Reading the interface of a minibinder against a Thermogemmatispora MalT-like TPR protein

An arginine stands out at one end of this site on the MalT-like TPR region domain-containing protein from Thermogemmatispora, where three side chains of a 65-residue minibinder gather around it. The binder's first helix runs along the target helix carrying that arginine, while its second helix, a loop and a third helix cover the neighboring surface. Every structure and outcome here is a computed prediction, not a measurement.

Target sequence: MKLNRAAVHHEGAKLLLTQAQRQGERKRLSEAYRELLQARSALGSDVGLWQMYLDVTEAKLFLAQGDVEQSAWLGVKAWGAAQEMGSVKVEPELRALYASLSRKAVTNASVQRLGLELGIC

Starting binder: MKKKTKDEKLNEALDELVKRVKKLKDMIESGKYSEEEIQKAYNAFFAGFGEDMTVEEQLEKLLKQ

Structure prediction before any mutation:
């Protein structure tokens, strides 16, 4: 396991996603996803806190691609991991994710589940 | 004299962080650097950024420098 390599790739994924969102360069979404996969590969299976952060980033990537179901599902997964670890660090990002998801598809079952898990609904 | 908008400043800060990541990736892929050297470069490029710091927070912090 190489945490510094995973951190570099994860940072790259977050920055590329931000470029896609701010600058309209949608090809950056594919690049961000490849960097995220490399981060997961470098991280391995045993570092739950970092997997939670990667799940949040992947949820944002699915939202940017318009895949509401996968985005919401990963949001639920990341929040579940946060609760198991007793961490609230990702809660603001997940609440923002829910706000965006609900604007697109408030009636989606996974979006409603994310809202319920976060205590919004 | 021209003043940059906040949006332009944020995009420039974003471009700078992308360059830092590209340099780290090049170092990793080159095979010329130890894990310790890569870690030192990472720490130098991202000093003061927490593990849970969002990109938006990173950009705001960079603008205050």
């Amino acid at each position: 396991m190489k945490l510094n390599r995973a951190a570099v790739h994860h940072e790259g994924a977050k920055l590329l996603l931000t470029q896609a969102q701010r600058q309209g360069e949608r090809k950056r979404l594919s690049e961000a996803y490849r960097e995220l996969l490399q981060a997961r590969s470098a991280l391995g299976s045993d570092v739950g806190l970092w997997q939670m952060y990667l799940d949040v980033t992947e949820a944002k990537l699915f939202l940017a691609q318009g895949d509401v179901e996968q985005s919401a599902w990963l949001g639920v997964k990341a929040w579940g991991a946060a609760q198991e670890m007793g961490s609230v660090k990702v809660e603001p990002e997940l609440r923002a994710l829910y706000a965006s998801l609900s604007r697109k598809a408030v009636t989606n079952a996974s979006v409603q589940r994310l809202g319920l898990e976060l205590g919004i609904c | 004299m021209k003043k940059k908008t906040k949006d332009e400043k944020l995009n420039e800060a974003l471009d700078e962080l992308v360059k830092r990541v590209k340099k780290l990736k090049d170092m990793i892929e080159s095979g010329k650097y130890s894990e310790e050297e890569i870690q030192k470069a990472y720490n130098a490029f991202f000093a003061g950024f927490g593990e849970d710091m969002t990109v938006e927070e990173q950009l705001e912090k960079l603008l205050k420098q």

Each mutant is made from the parent, meaning the best design so far, and is compared with it.

The first mutant is L to K at position 10, in the binder's first helix, where the leucine rests against target R22. What this mutation does to predicted binding is strengthen it, and the mutant becomes the parent. K10 still lies against R22, despite bringing two positive charges close. Its long hydrocarbon stem may stand in for leucine, but the contacts don't explain the gain.

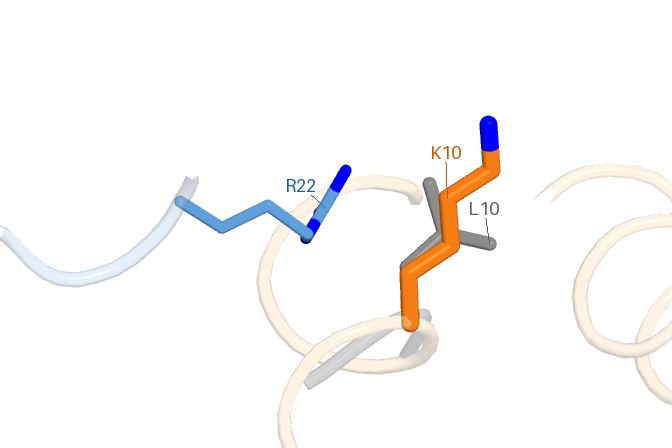
L to K at position 10 beside target R22, with the old side chain gray, the new one orange and the target blue. Dashes in these pictures mark polar contacts in a single prediction; a bond that most other predictions lack is treated as absent in the text.

Next come F to L at position 45 and F to L at position 46, in the second helix. Both rings touch target E11, and F46 also reaches target M1 and A7. This binder is a weaker predicted hit than the parent. L45 has no steady contact, and L46 only grazes E11. Leucine probably lacks the reach of the rings, though the two mutations aren't separated here.

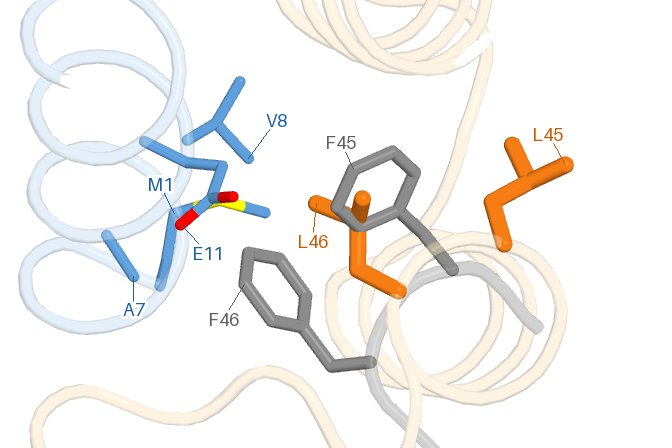
F to L at positions 45 and 46, with target M1, A7, V8 and E11.

L to E at position 24 changes a first-helix residue that sits against target V8. In summary, it is a predicted setback. E24 still touches V8, so the likely cost is chemical: a carboxylate gives up some water to lie beside a valine that offers it no polar partner.

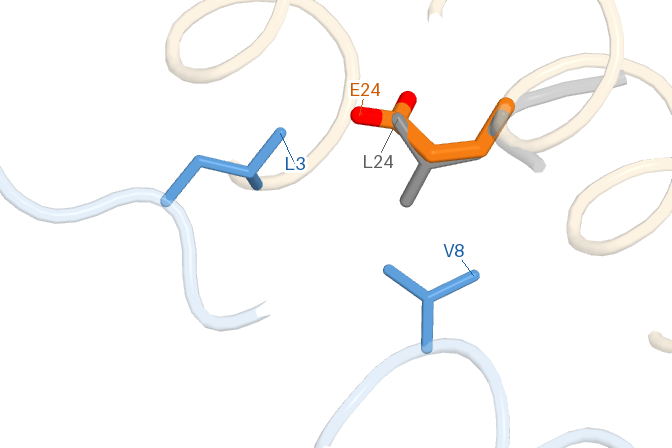
L to E at position 24, with target L3 and V8.

In the third helix, E to D at position 56 comes with Q to H at position 58. E56 only brushes target R22, while Q58 hydrogen bonds to target E11. What the pair does to modelled binding is weaken it greatly. D56 makes no steady contact, and H58 hardly reaches E11. The lost hydrogen bond is a plausible cause, but aspartate is also a poorer helix former than glutamate, so either mutation could contribute.

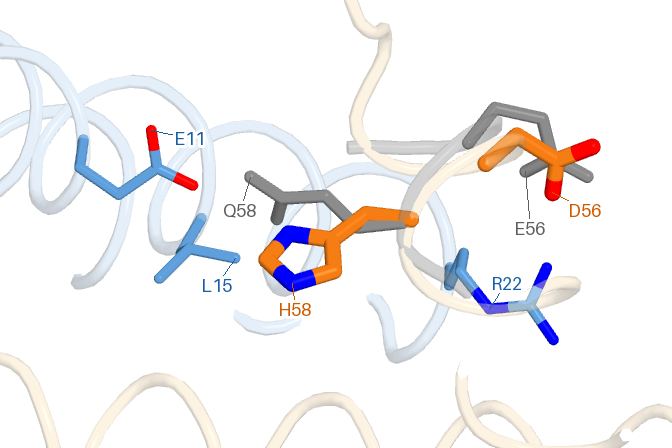
E to D at position 56 and Q to H at position 58, with target E11, L15 and R22.

Another mutant combines D to E at position 7 with Q to M at position 39. D7, in the first helix, holds target R22 through a salt bridge and a backbone hydrogen bond. Q39, in the second, hydrogen bonds to the backbone of target M1 and L3 and leans on K2 and L3. The result is a weaker computed hit than the parent. E7 keeps both links to R22, whereas M39 touches target M1 and N4 without the hydrogen bonds. That points toward the missing amide, without proving it.

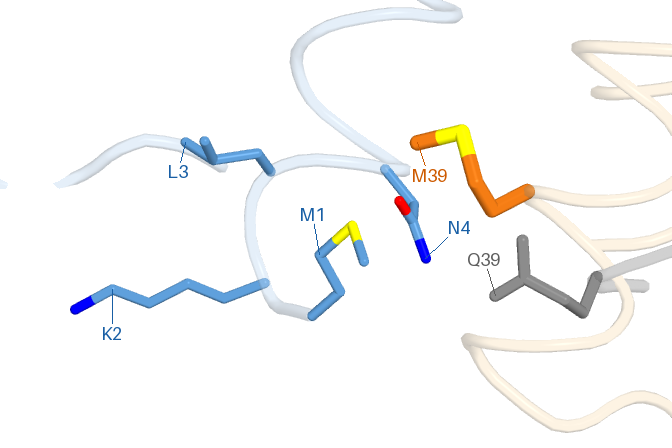
Q to M at position 39, with target M1, K2, L3 and N4.

V to Y at position 55 replaces a third-helix residue nestled among target K14, L15 and T18. The prediction amounts to a large setback. The binder no longer has a reliably modelled position on the target, so there are no new contacts to read. A space that suits valine is probably too tight for a tyrosine ring.

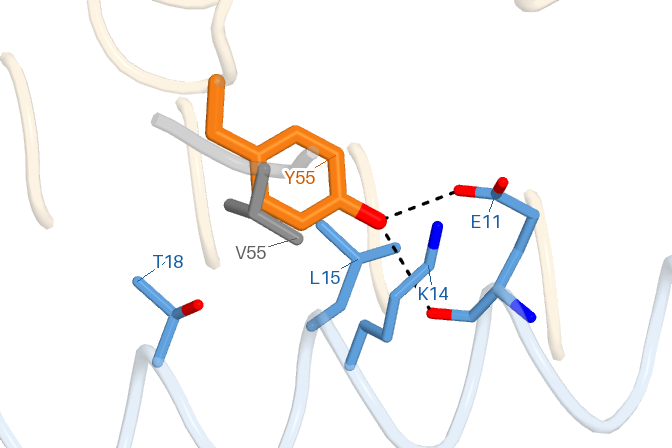
V to Y at position 55, with target E11, K14, L15 and T18.

In the second helix, E to M at position 35 is paired with F to M at position 45. Binder E35 forms a salt bridge with target R5, and F45 lies against target E11. Their joint effect on predicted binding is to weaken it. M35 touches target N4 instead, M45 has no steady partner, and the contacts of binder Y42 with target V8 and binder T54 with target E93 disappear. Losing the charge pair may be part of the cost.

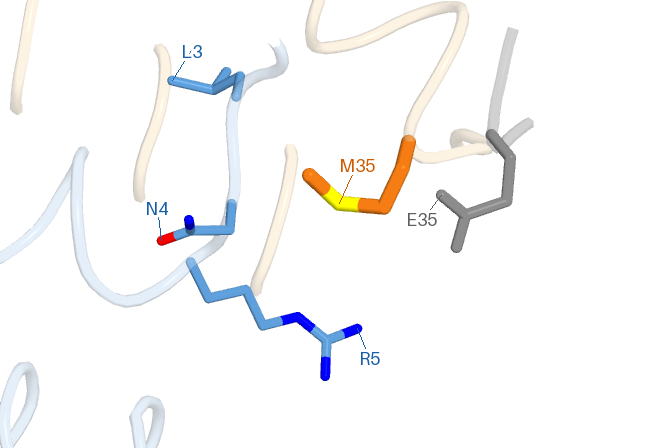
E to M at binder position 35, with target L3, N4 and R5.

D to E at position 52 lengthens a loop residue that touches target Y53 and K89, with a hydrogen bond to the first and a salt bridge to the second. This binder is expected to be a weaker hit than the parent. E52 keeps the salt bridge but loses Y53 altogether, which suggests that contact with the tyrosine matters and that keeping the charge is not enough.

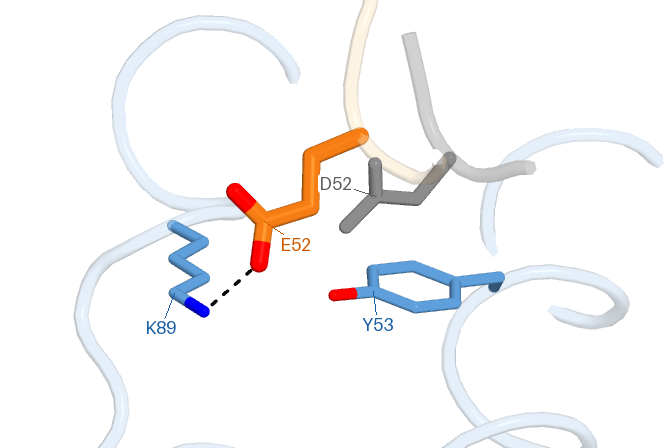
D to E at position 52, with target Y53 and K89.

L to M at position 14 alters the middle of the first helix, where leucine fits against target L15, T18 and Q19. The computed verdict is a setback. M14 trades L15 for target R22, while binder D7 loses its backbone hydrogen bond to R22 and binder D15 loses its hydrogen bonds to target Q19 and Q23. The longer side chain seems to unsettle the polar contacts around it.

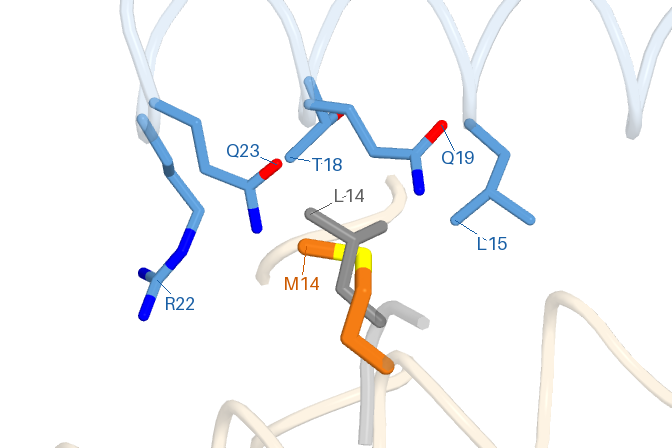
L to M at position 14, with target L15, T18, Q19, R22 and Q23.

F to L at position 45 now appears with E to K at position 51. F45 touches target E11, and E51, in the loop, touches target M1, A7 and W50. What these do to predicted binding is leave it about as is, and the parent stays. Neither new residue holds a steady contact. Unless the effects cancel, both old side chains look dispensable, which casts suspicion on position 46 in the earlier double leucine mutant.

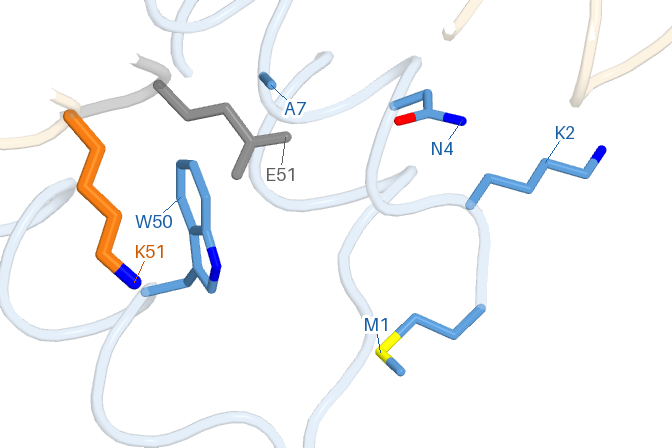
E to K at position 51, with target M1, K2, N4, A7 and W50.

Q to I at position 39 changes only the glutamine that hydrogen bonds to the backbone of target M1 and L3. The isoleucine binder is a weaker modelled hit than the parent. I39 touches just target N4, and the salt bridge from binder D52 to target K89 also goes. Like methionine, isoleucine has no amide to offer, supporting the idea that this stretch of target backbone wants a polar partner.

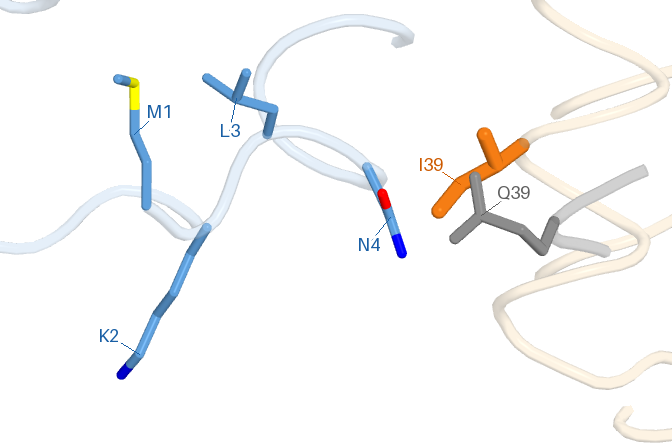
Q to I at position 39, with target M1, K2, L3 and N4.

L to I at position 14 is then combined with F to L at position 46. L14 sits against target L15, T18 and Q19, and F46 against target M1, A7 and E11. Taken together, they are a large predicted setback. No dependable bound arrangement emerges. Reshaping the packing on two helices at once may be more than the interface can absorb, though the share of each mutation is unknown.

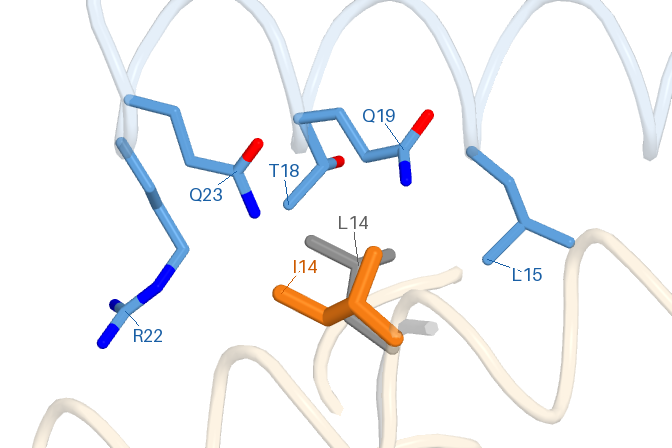
L to I at position 14, with target L15, T18, Q19, R22 and Q23.

In the first helix, K to A at position 10 comes with E to A at position 29. K10 lies along target R22, while E29 only skims target H9 and Q38. What the alanines do to computed binding is weaken it. A10 scarcely reaches R22, A29 has no steady contact, and binder D15 loses its hydrogen bond to target Q23. This fits a need for length at position 10, although position 29 may contribute.

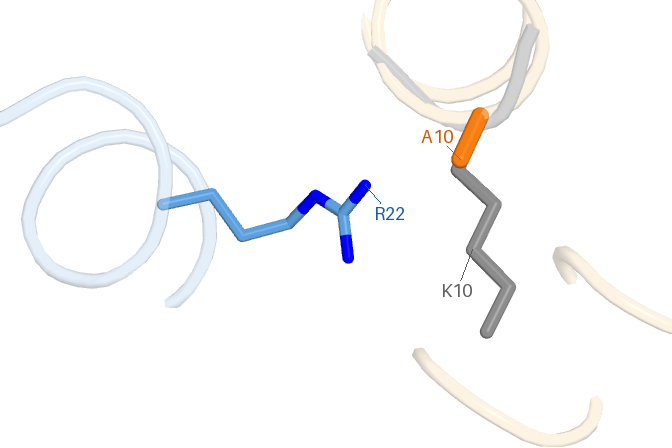
K to A at position 10, with target R22.

E to S at position 35 replaces the binder's salt-bridge partner for target R5. With serine, the binder is a weaker predicted hit than the parent. S35 makes only a glancing contact with target M1. Serine and methionine differ in size and polarity, yet both lose the bridge, so the negative charge is probably what counts.

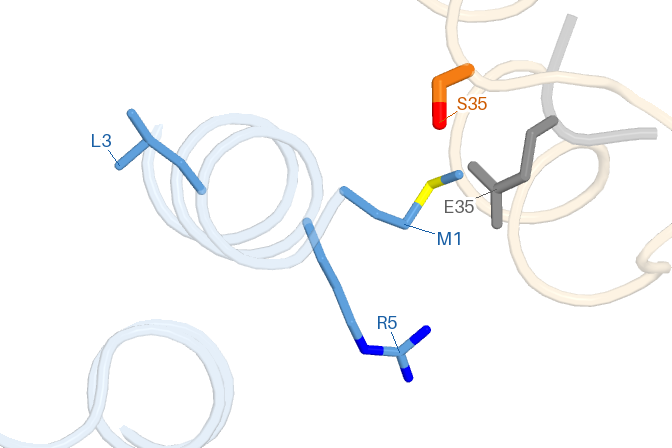
E to S at binder position 35, with target M1, L3 and R5.

T to V at position 54 swaps a hydroxyl for a methyl on a loop residue touching target E93. In short, it is a modelled setback. V54 still touches E93, but the links from binder D15 to target Q23 and from binder D52 to target K89 are lost. The hydroxyl may help set the loop's shape, though the local contact doesn't show why.

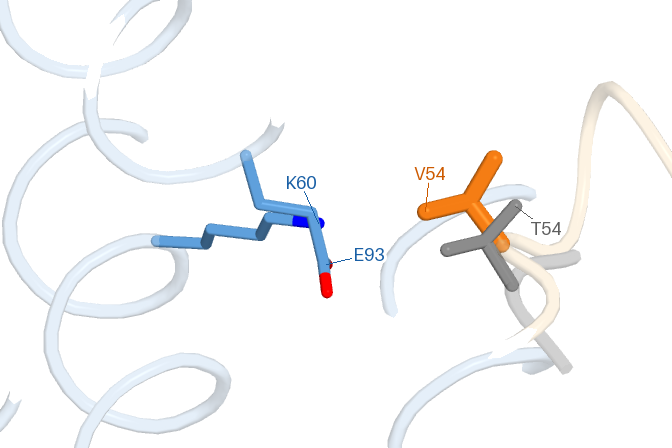
T to V at position 54, with target K60 and E93.

L to I at position 24 is paired with D to F at position 52. L24 rests on target V8, and D52 bonds to target Y53 and K89. What this pair does to predicted binding is strengthen it, and both mutations are carried forward. I24 stays on V8, while F52 gives up K89 and settles against target L49, W50 and Y53. Binder Y42 gains target A7, and binder V21 and I28 lose target G12 and V8, respectively. An aromatic ring on a hydrophobic patch is an appealing explanation, but neither mutation is tested alone.

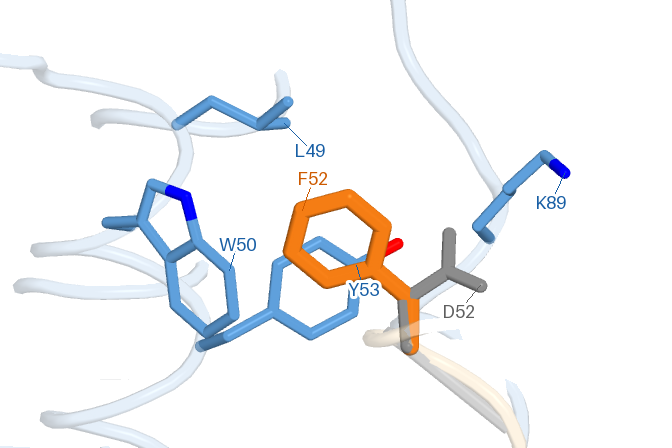
D to F at position 52, with target L49, W50, Y53 and K89.

That mutant is the best design overall. It carries L to K at position 10, L to I at position 24 and D to F at position 52, and it is predicted to bind far better than the start, with a confidently modelled interface.

Final binder: MKKKTKDEKKNEALDELVKRVKKIKDMIESGKYSEEEIQKAYNAFFAGFGEFMTVEEQLEKLLKQ

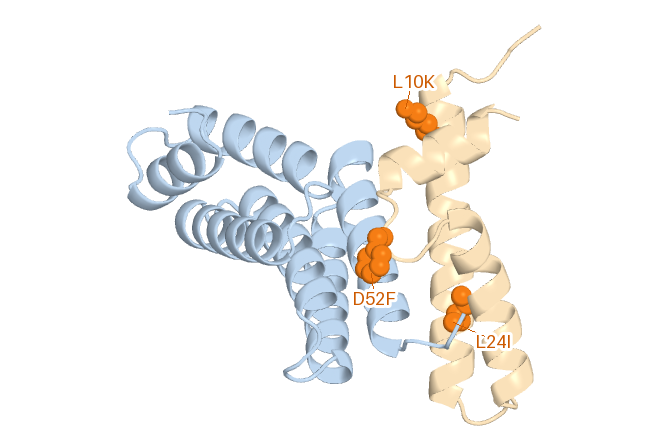
The whole final complex, with the target pale blue, the binder pale orange and the side chains that differ from the start as orange spheres.

So what does this target want? The predictions favor a hydrophobic stripe on the binder's first helix, with L14, L17, V18 and V21 around target L15, and leucine or isoleucine at position 24 against target V8. They favor a small V55 beside target K14, L15 and T18. Judging from paired mutations, they also favor aromatic rings at position 46, over target A7 and E11, and at position 52, against target L49, W50 and Y53.

Around that core, the favored binder has an acid at position 7 and a lysine at 10 for target R22, an acid at 35 for target R5, and a threonine at 54 beside target E93. It keeps a glutamine at 39 for the target's N-terminal backbone, and probably needs the one at 58 for target E11. The predictions argue against a bulky ring at 55, an acid at 24, reshaping the leucine at 14, and trading the polar partners at 35 and 39 for side chains that cannot make the same bonds.